Substitutions in a nanobody against a Blastocystis SKP1 protein

The target is the SKP1 component POZ domain-containing protein of Blastocystis hominis.

Target sequence: MQPQEGVETIKIISSDNKEFVVEKKIAFMSELIKHLYDVSPETSREIVVPDVSGDILGRVILFCSHHCDNPMPEIEKPLKSNKMEENVDKWDADFIDLEDSVLYQIVTASNYLMIQSLLDLAYP

Starting nanobody, numbered sequentially along the chain: EVQLQASGGGLVQPGGSLRLSCAASGIDSDRVLMSWYRQAPGKQREVVATILSETFIAYQDSVEGRFTISRDMAKNTVYLQMNSLKPEDTAVYFCNAKILDRRFEEYWGQGTQVTVSS

All structures and effects described here were computed, and no binding was measured.

The first variant was L100→R + F104→I, both in CDR3. L100 had rested on target M114, and F104 on target M114, I115 and Q116. The pair was predicted to strengthen binding and became the baseline. R100 reached target Y112 as well as M114, perhaps thanks to its greater length. I104 gave up target I115 but gained L119 and a backbone hydrogen bond to Q116.

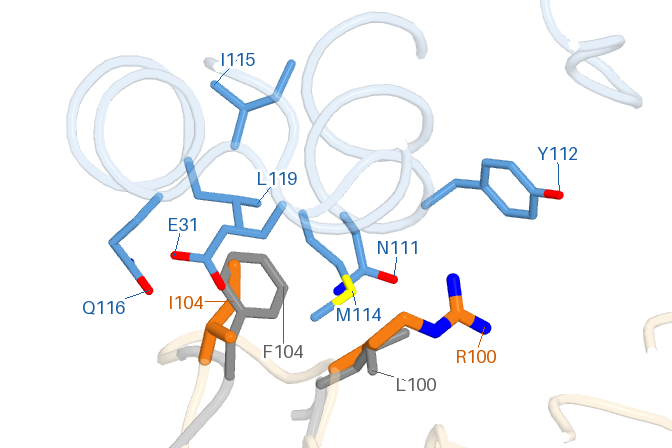
L100→R + F104→I near target Y112, M114, Q116 and L119, with old side chains gray, new ones orange and target residues blue. These views use one predicted model apiece and draw its polar contacts as dashes; the discussion ignores those that don't recur across predictions.

Next came L33→Y + T55→G. In CDR1, L33 had touched target H35, while T55 in CDR2 had no lasting contact. This variant scored above the baseline and replaced it. Y33 spanned target L32, H35 and M114, suggesting that a broad ring suited this largely nonpolar surface. G55 touched nothing, but may have helped its loop rearrange: binder L52 now met target L32, and binder E54 hydrogen-bonded to target Y112.

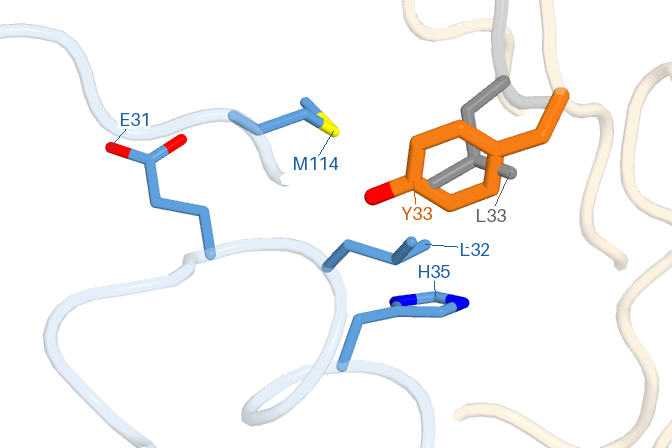
L33→Y with target E31, L32, H35 and M114.

L52→E + Y59→M altered a CDR2 leucine lying against target L32 and a tyrosine that only grazed target V39 and S40. It was predicted to be very harmful. M59 grazed the same residues, but E52 found no partner, and binder E54 lost target Y112. Placing a charge beside a hydrophobic residue was the likelier cause.

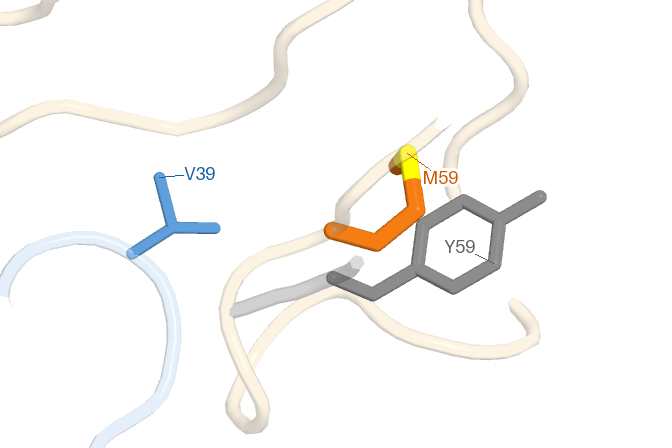
Y59→M beside target V39.

Y59→H + D101→P changed that tyrosine along with a CDR3 aspartate whose backbone hydrogen-bonded to target N111. The variant scored below the baseline. H59 remained peripheral, and the backbone bonds from binder positions 100 and 101 to target N111 both vanished. Proline lacks a backbone NH and restricts loop shape, which may have contributed, though H59 could not be ruled out.

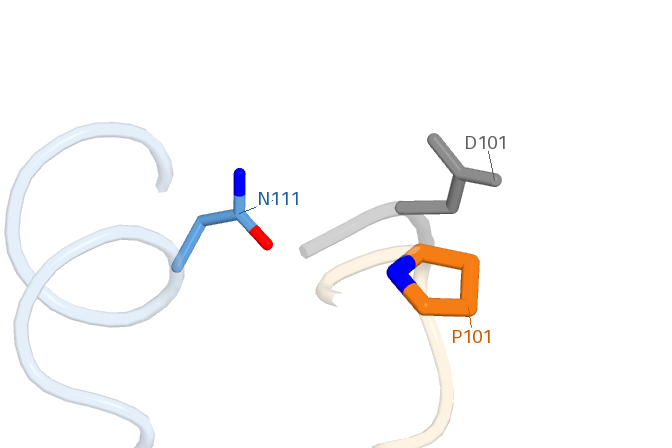
D101→P beside target N111.

In R31→Q + T50→V, the CDR1 arginine had merely brushed target N111, whereas the CDR2 threonine had hydrogen-bonded to target H35 and lain against H35 and V39. Binding was predicted to weaken greatly. No reliable arrangement of the complex emerged, so there were no new contacts to inspect. Valine resembles threonine in shape but has no hydroxyl, making the bond to target H35 a plausible casualty.

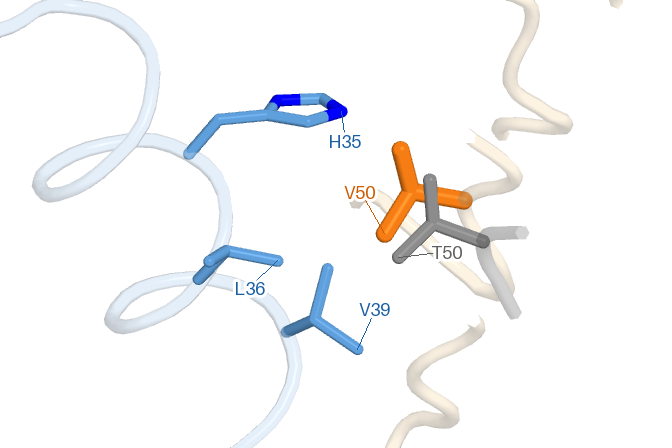
T50→V with target H35, L36 and V39.

E54→D + F56→Y + I104→F followed. E54 had bonded to target Y112, F56 had touched target L36, and I104 had contacted target M114, Q116 and L119. Together the substitutions were predicted to be helpful, giving a new baseline. D54 only skimmed target P50 and Y112, and Y56 kept target L36. The restored F104 added target N111 and I115, so its wider coverage may have driven the gain, although it was not tested alone.

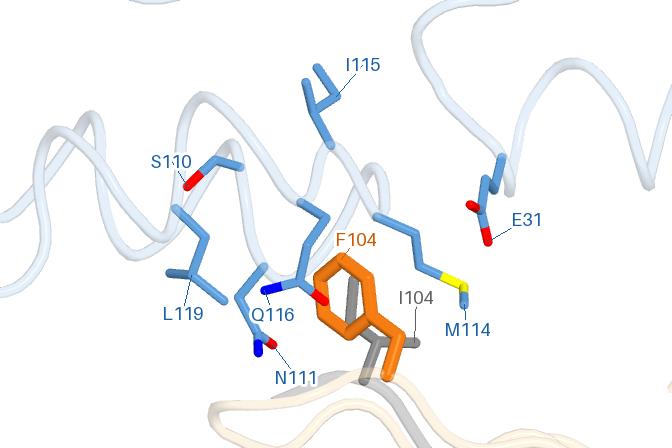
I104→F with target N111, M114, I115, Q116 and L119.

V32→M + E105→R replaced a CDR1 and a CDR3 residue, neither in steady contact with the target. The variant scored level with the baseline and was not kept. Neither new side chain engaged the target, which probably explained why even a charge reversal mattered little.

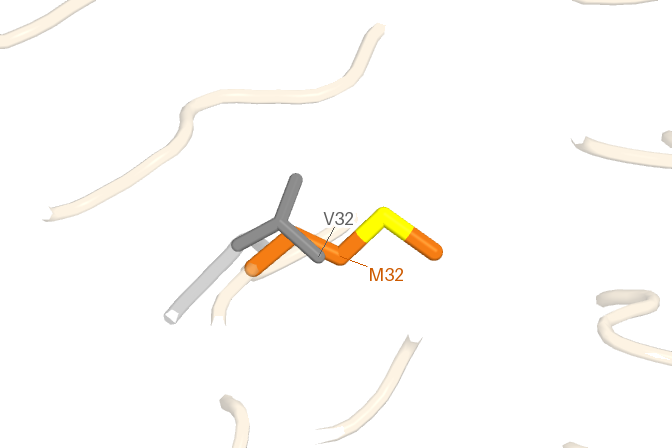
V32→M, with no target residue close enough to be drawn.

R31→E + R100→Q removed two arginines, one brushing target N111 and the other hydrogen-bonded to it and resting on target N111, Y112 and M114. This was predicted to weaken binding. Binder E31 touched nothing. Q100 kept target M114 and bonded to the backbone of target Y112 but lost N111, and binder F104 lost its backbone bond to target Q116. The shorter glutamine may have anchored CDR3 less well, though the added negative charge could also have mattered.

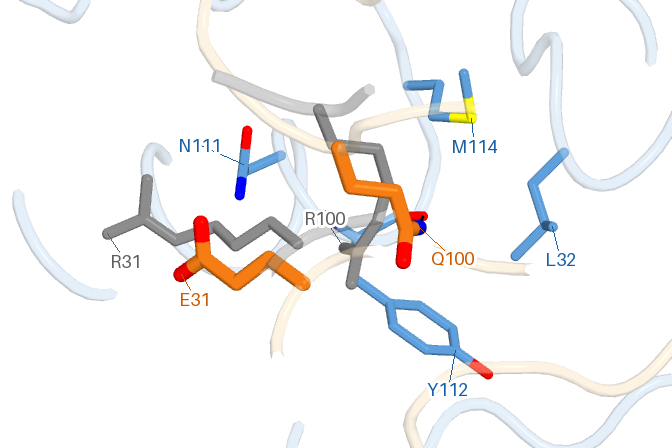
R31→E + R100→Q near target L32, N111, Y112 and M114.

D30→G + R31→L changed a CDR1 aspartate with no target partner and the arginine at the edge of target N111. It was predicted to be harmless, and the baseline stayed. Neither new residue made a steady contact. Binder V32 gained target M114 while binder R100 lost some contacts, so the shifts may have cancelled.

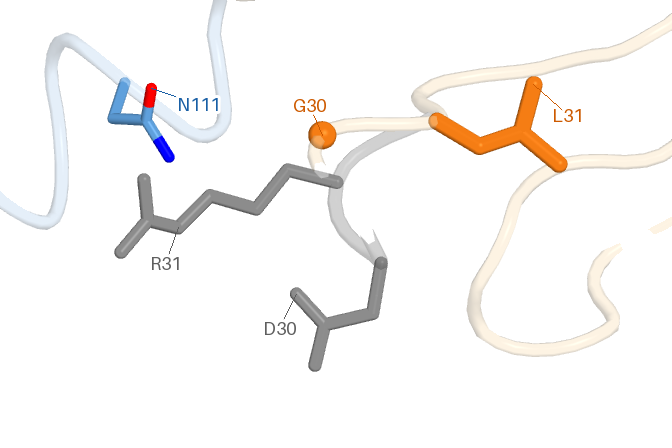
D30→G + R31→L near target N111.

In CDR3, K98→N + D101→R replaced a lysine lying on target M114 and the aspartate whose backbone bonded to target N111. The variant scored about the same as the baseline and was set aside. Both new residues only skimmed the target, suggesting that neither original contact was essential.

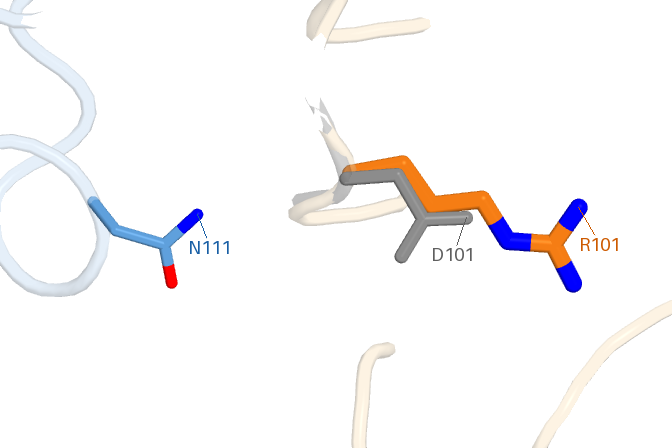
D101→R beside target N111.

D28→L + D101→L + R102→G altered that aspartate again, along with D28 in CDR1, which touched nothing, and R102, which met target Y123 and made a backbone bond to target Q116. No change in binding was predicted, and the baseline stood. The leucines found no partner, and G102 only grazed target Q116. A new salt bridge between binder K98 and target E31 may have offset the losses.

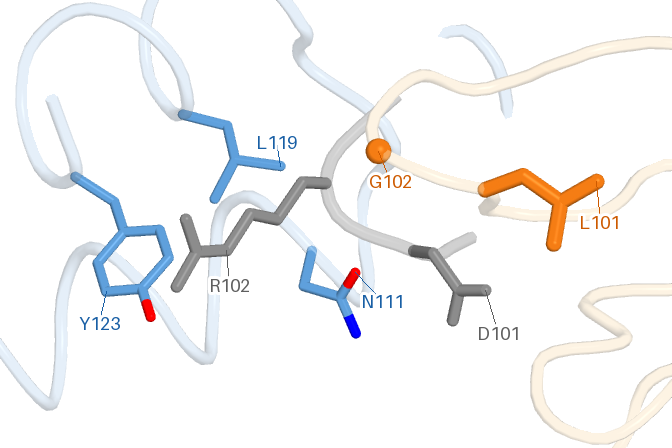
D101→L + R102→G near target N111, L119 and Y123.

Y33→L + K98→M + R102→G changed the tyrosine spanning target L32, H35 and M114, the lysine on target M114, and the arginine at target Q116 and Y123. This too was predicted to be harmless and was not adopted. L33 held target H35 and M114, M98 held target M114, and G102 made little contact. Nonpolar chains apparently sufficed at 33 and 98 in this combination.

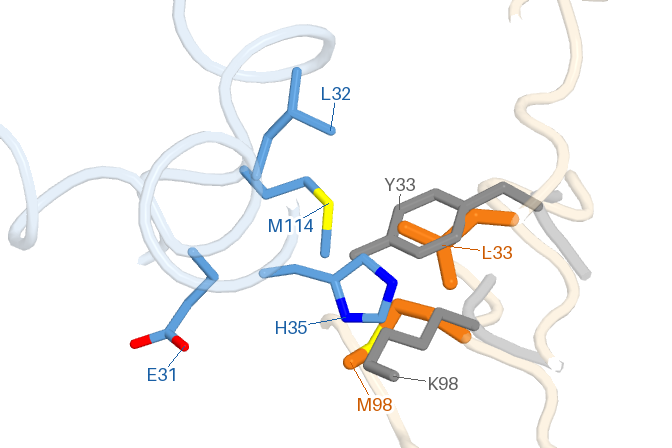
Y33→L + K98→M with target E31, L32, H35 and M114.

R31→I + F104→L paired the peripheral arginine with the phenylalanine covering target N111, M114, I115, Q116 and L119. The variant scored below the baseline. I31 touched nothing, and L104 retained only target M114, losing the backbone bond to Q116. Since leucine had been tolerated at 31, the smaller footprint at 104 was the likelier cause.

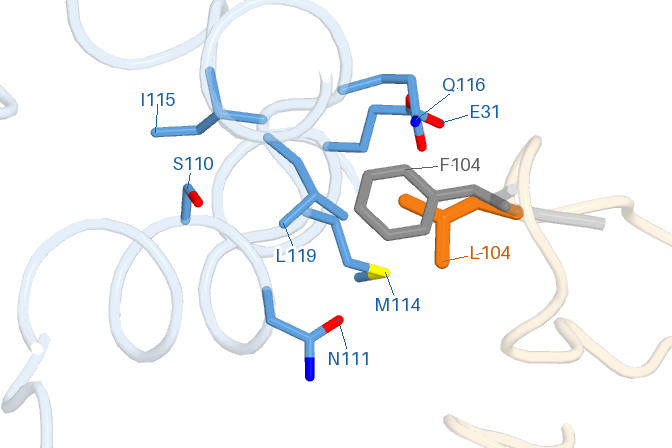
F104→L with target N111, M114, I115, Q116 and L119.

R100→N + F104→H replaced two CDR3 residues that together covered much of the target from N111 to L119. It was predicted to be harmful. N100 still bonded to target N111 but no longer reached Y112 or M114, and H104 touched only target M114 and Q116. Both formed hydrogen bonds, which seemingly could not make up for the lost nonpolar contact.

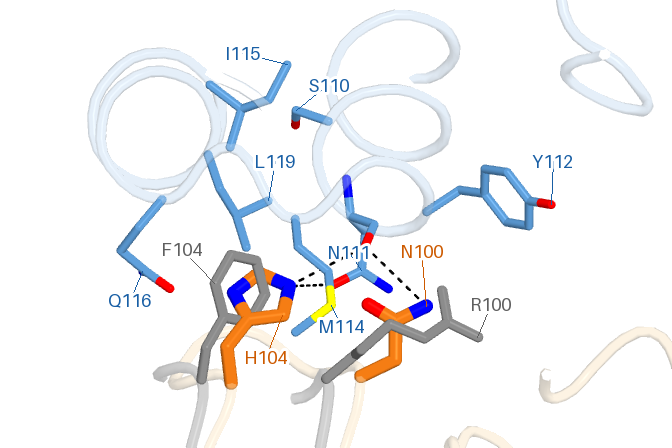
R100→N + F104→H near target N111, Y112, M114, Q116 and L119.

S35→T + F104→I changed the same phenylalanine and a CDR1 serine hydrogen-bonded to target H35. The variant scored far below the baseline. T35 kept the bond and pressed against target H35, while binder Y33 lost that histidine. I104 lost target N111 and I115. Isoleucine had served at 104 in earlier baselines, so crowding by threonine's extra methyl may have added to the drop.

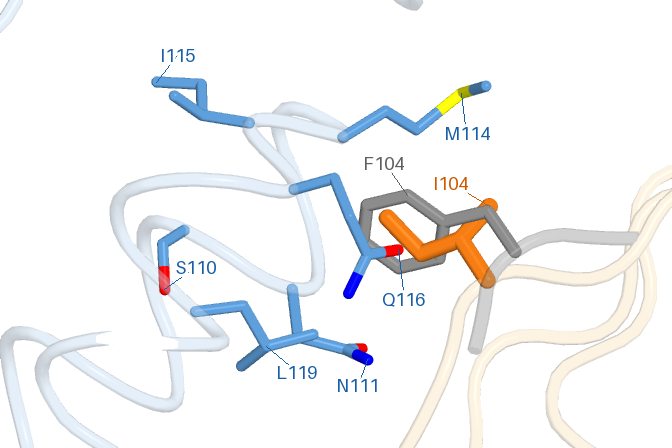
F104→I with target N111, M114, I115, Q116 and L119.

D101→N + F104→Y altered the aspartate bonded through its backbone to target N111 and added a hydroxyl to the ring covering target M114 and its neighbours. A large weakening of binding was predicted. N101 only brushed target L119, Y104 kept just target M114 and the backbone bond to Q116, and binder Y33 lost target H35. With arginine and leucine tolerated at 101, the likelier explanation was that the hydroxyl fitted poorly at 104.

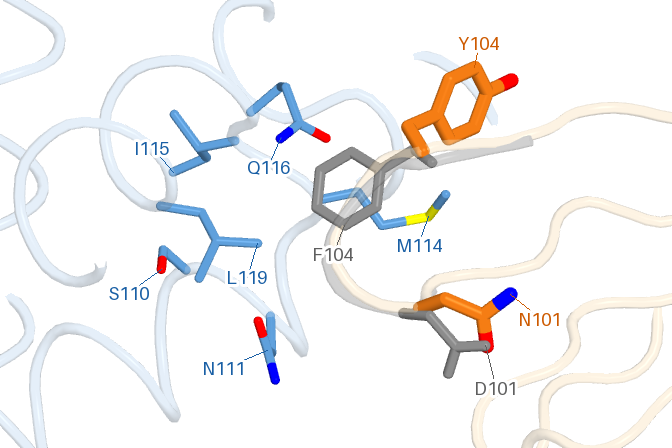
D101→N + F104→Y near target N111, M114, I115, Q116 and L119.

R31→L + V32→M combined two CDR1 substitutions previously seen in separate variants. R31 had grazed target N111, and V32 had lacked a steady contact. The pair was predicted to strengthen binding and became the baseline. L31 touched nothing, but M32 now lay against target N111 and M114. Binder Y33 gained a hydrogen bond to target H35 and binder L52 reached target L36, while binder R100 lost some contacts. Neither earlier variant had helped, so replacing R31 may have let the methionine settle onto the target.

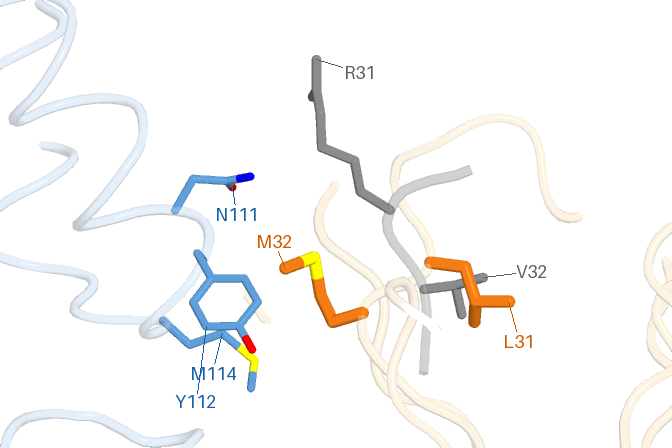
R31→L + V32→M near target N111, Y112 and M114.

That variant was the best overall, scoring far above the start with a confidently predicted interface. It carried R31→L + V32→M + L33→Y + E54→D + T55→G + F56→Y + L100→R, with position 104 back at phenylalanine.

Final nanobody: EVQLQASGGGLVQPGGSLRLSCAASGIDSDLMYMSWYRQAPGKQREVVATILSDGYIAYQDSVEGRFTISRDMAKNTVYLQMNSLKPEDTAVYFCNAKIRDRRFEEYWGQGTQVTVSS

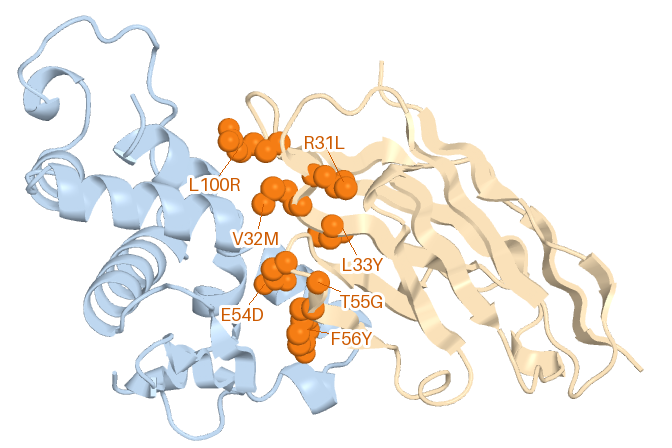
The final complex, with the target pale blue, the binder pale orange and side chains differing from the start as orange spheres.

The predictions favor a binder that covers two target patches, though every variant combined substitutions, so individual preferences remain inferences. Around target M114, from N111 to L119, they favor phenylalanine at binder position 104, a long arginine at 100 able to bond to target N111, and methionine at 32 paired with leucine at 31. Around target H35, they favor small hydroxyl side chains, binder S35 and T50, with nonpolar contact from binder V47, L52 and Y56 on target L32, L36 and V39. Binder Y33 links the patches, although leucine was tolerated there in one combination.

Binder positions 28, 30, 98, 102 and 105 appeared permissive, as did 101 for arginine or leucine. The predictions argue against smaller or more polar residues at 104, shorter ones at 100, a negative charge at 52, extra bulk at 35 and loss of the hydroxyl at 50, and less clearly against proline at 101 or replacing Y59.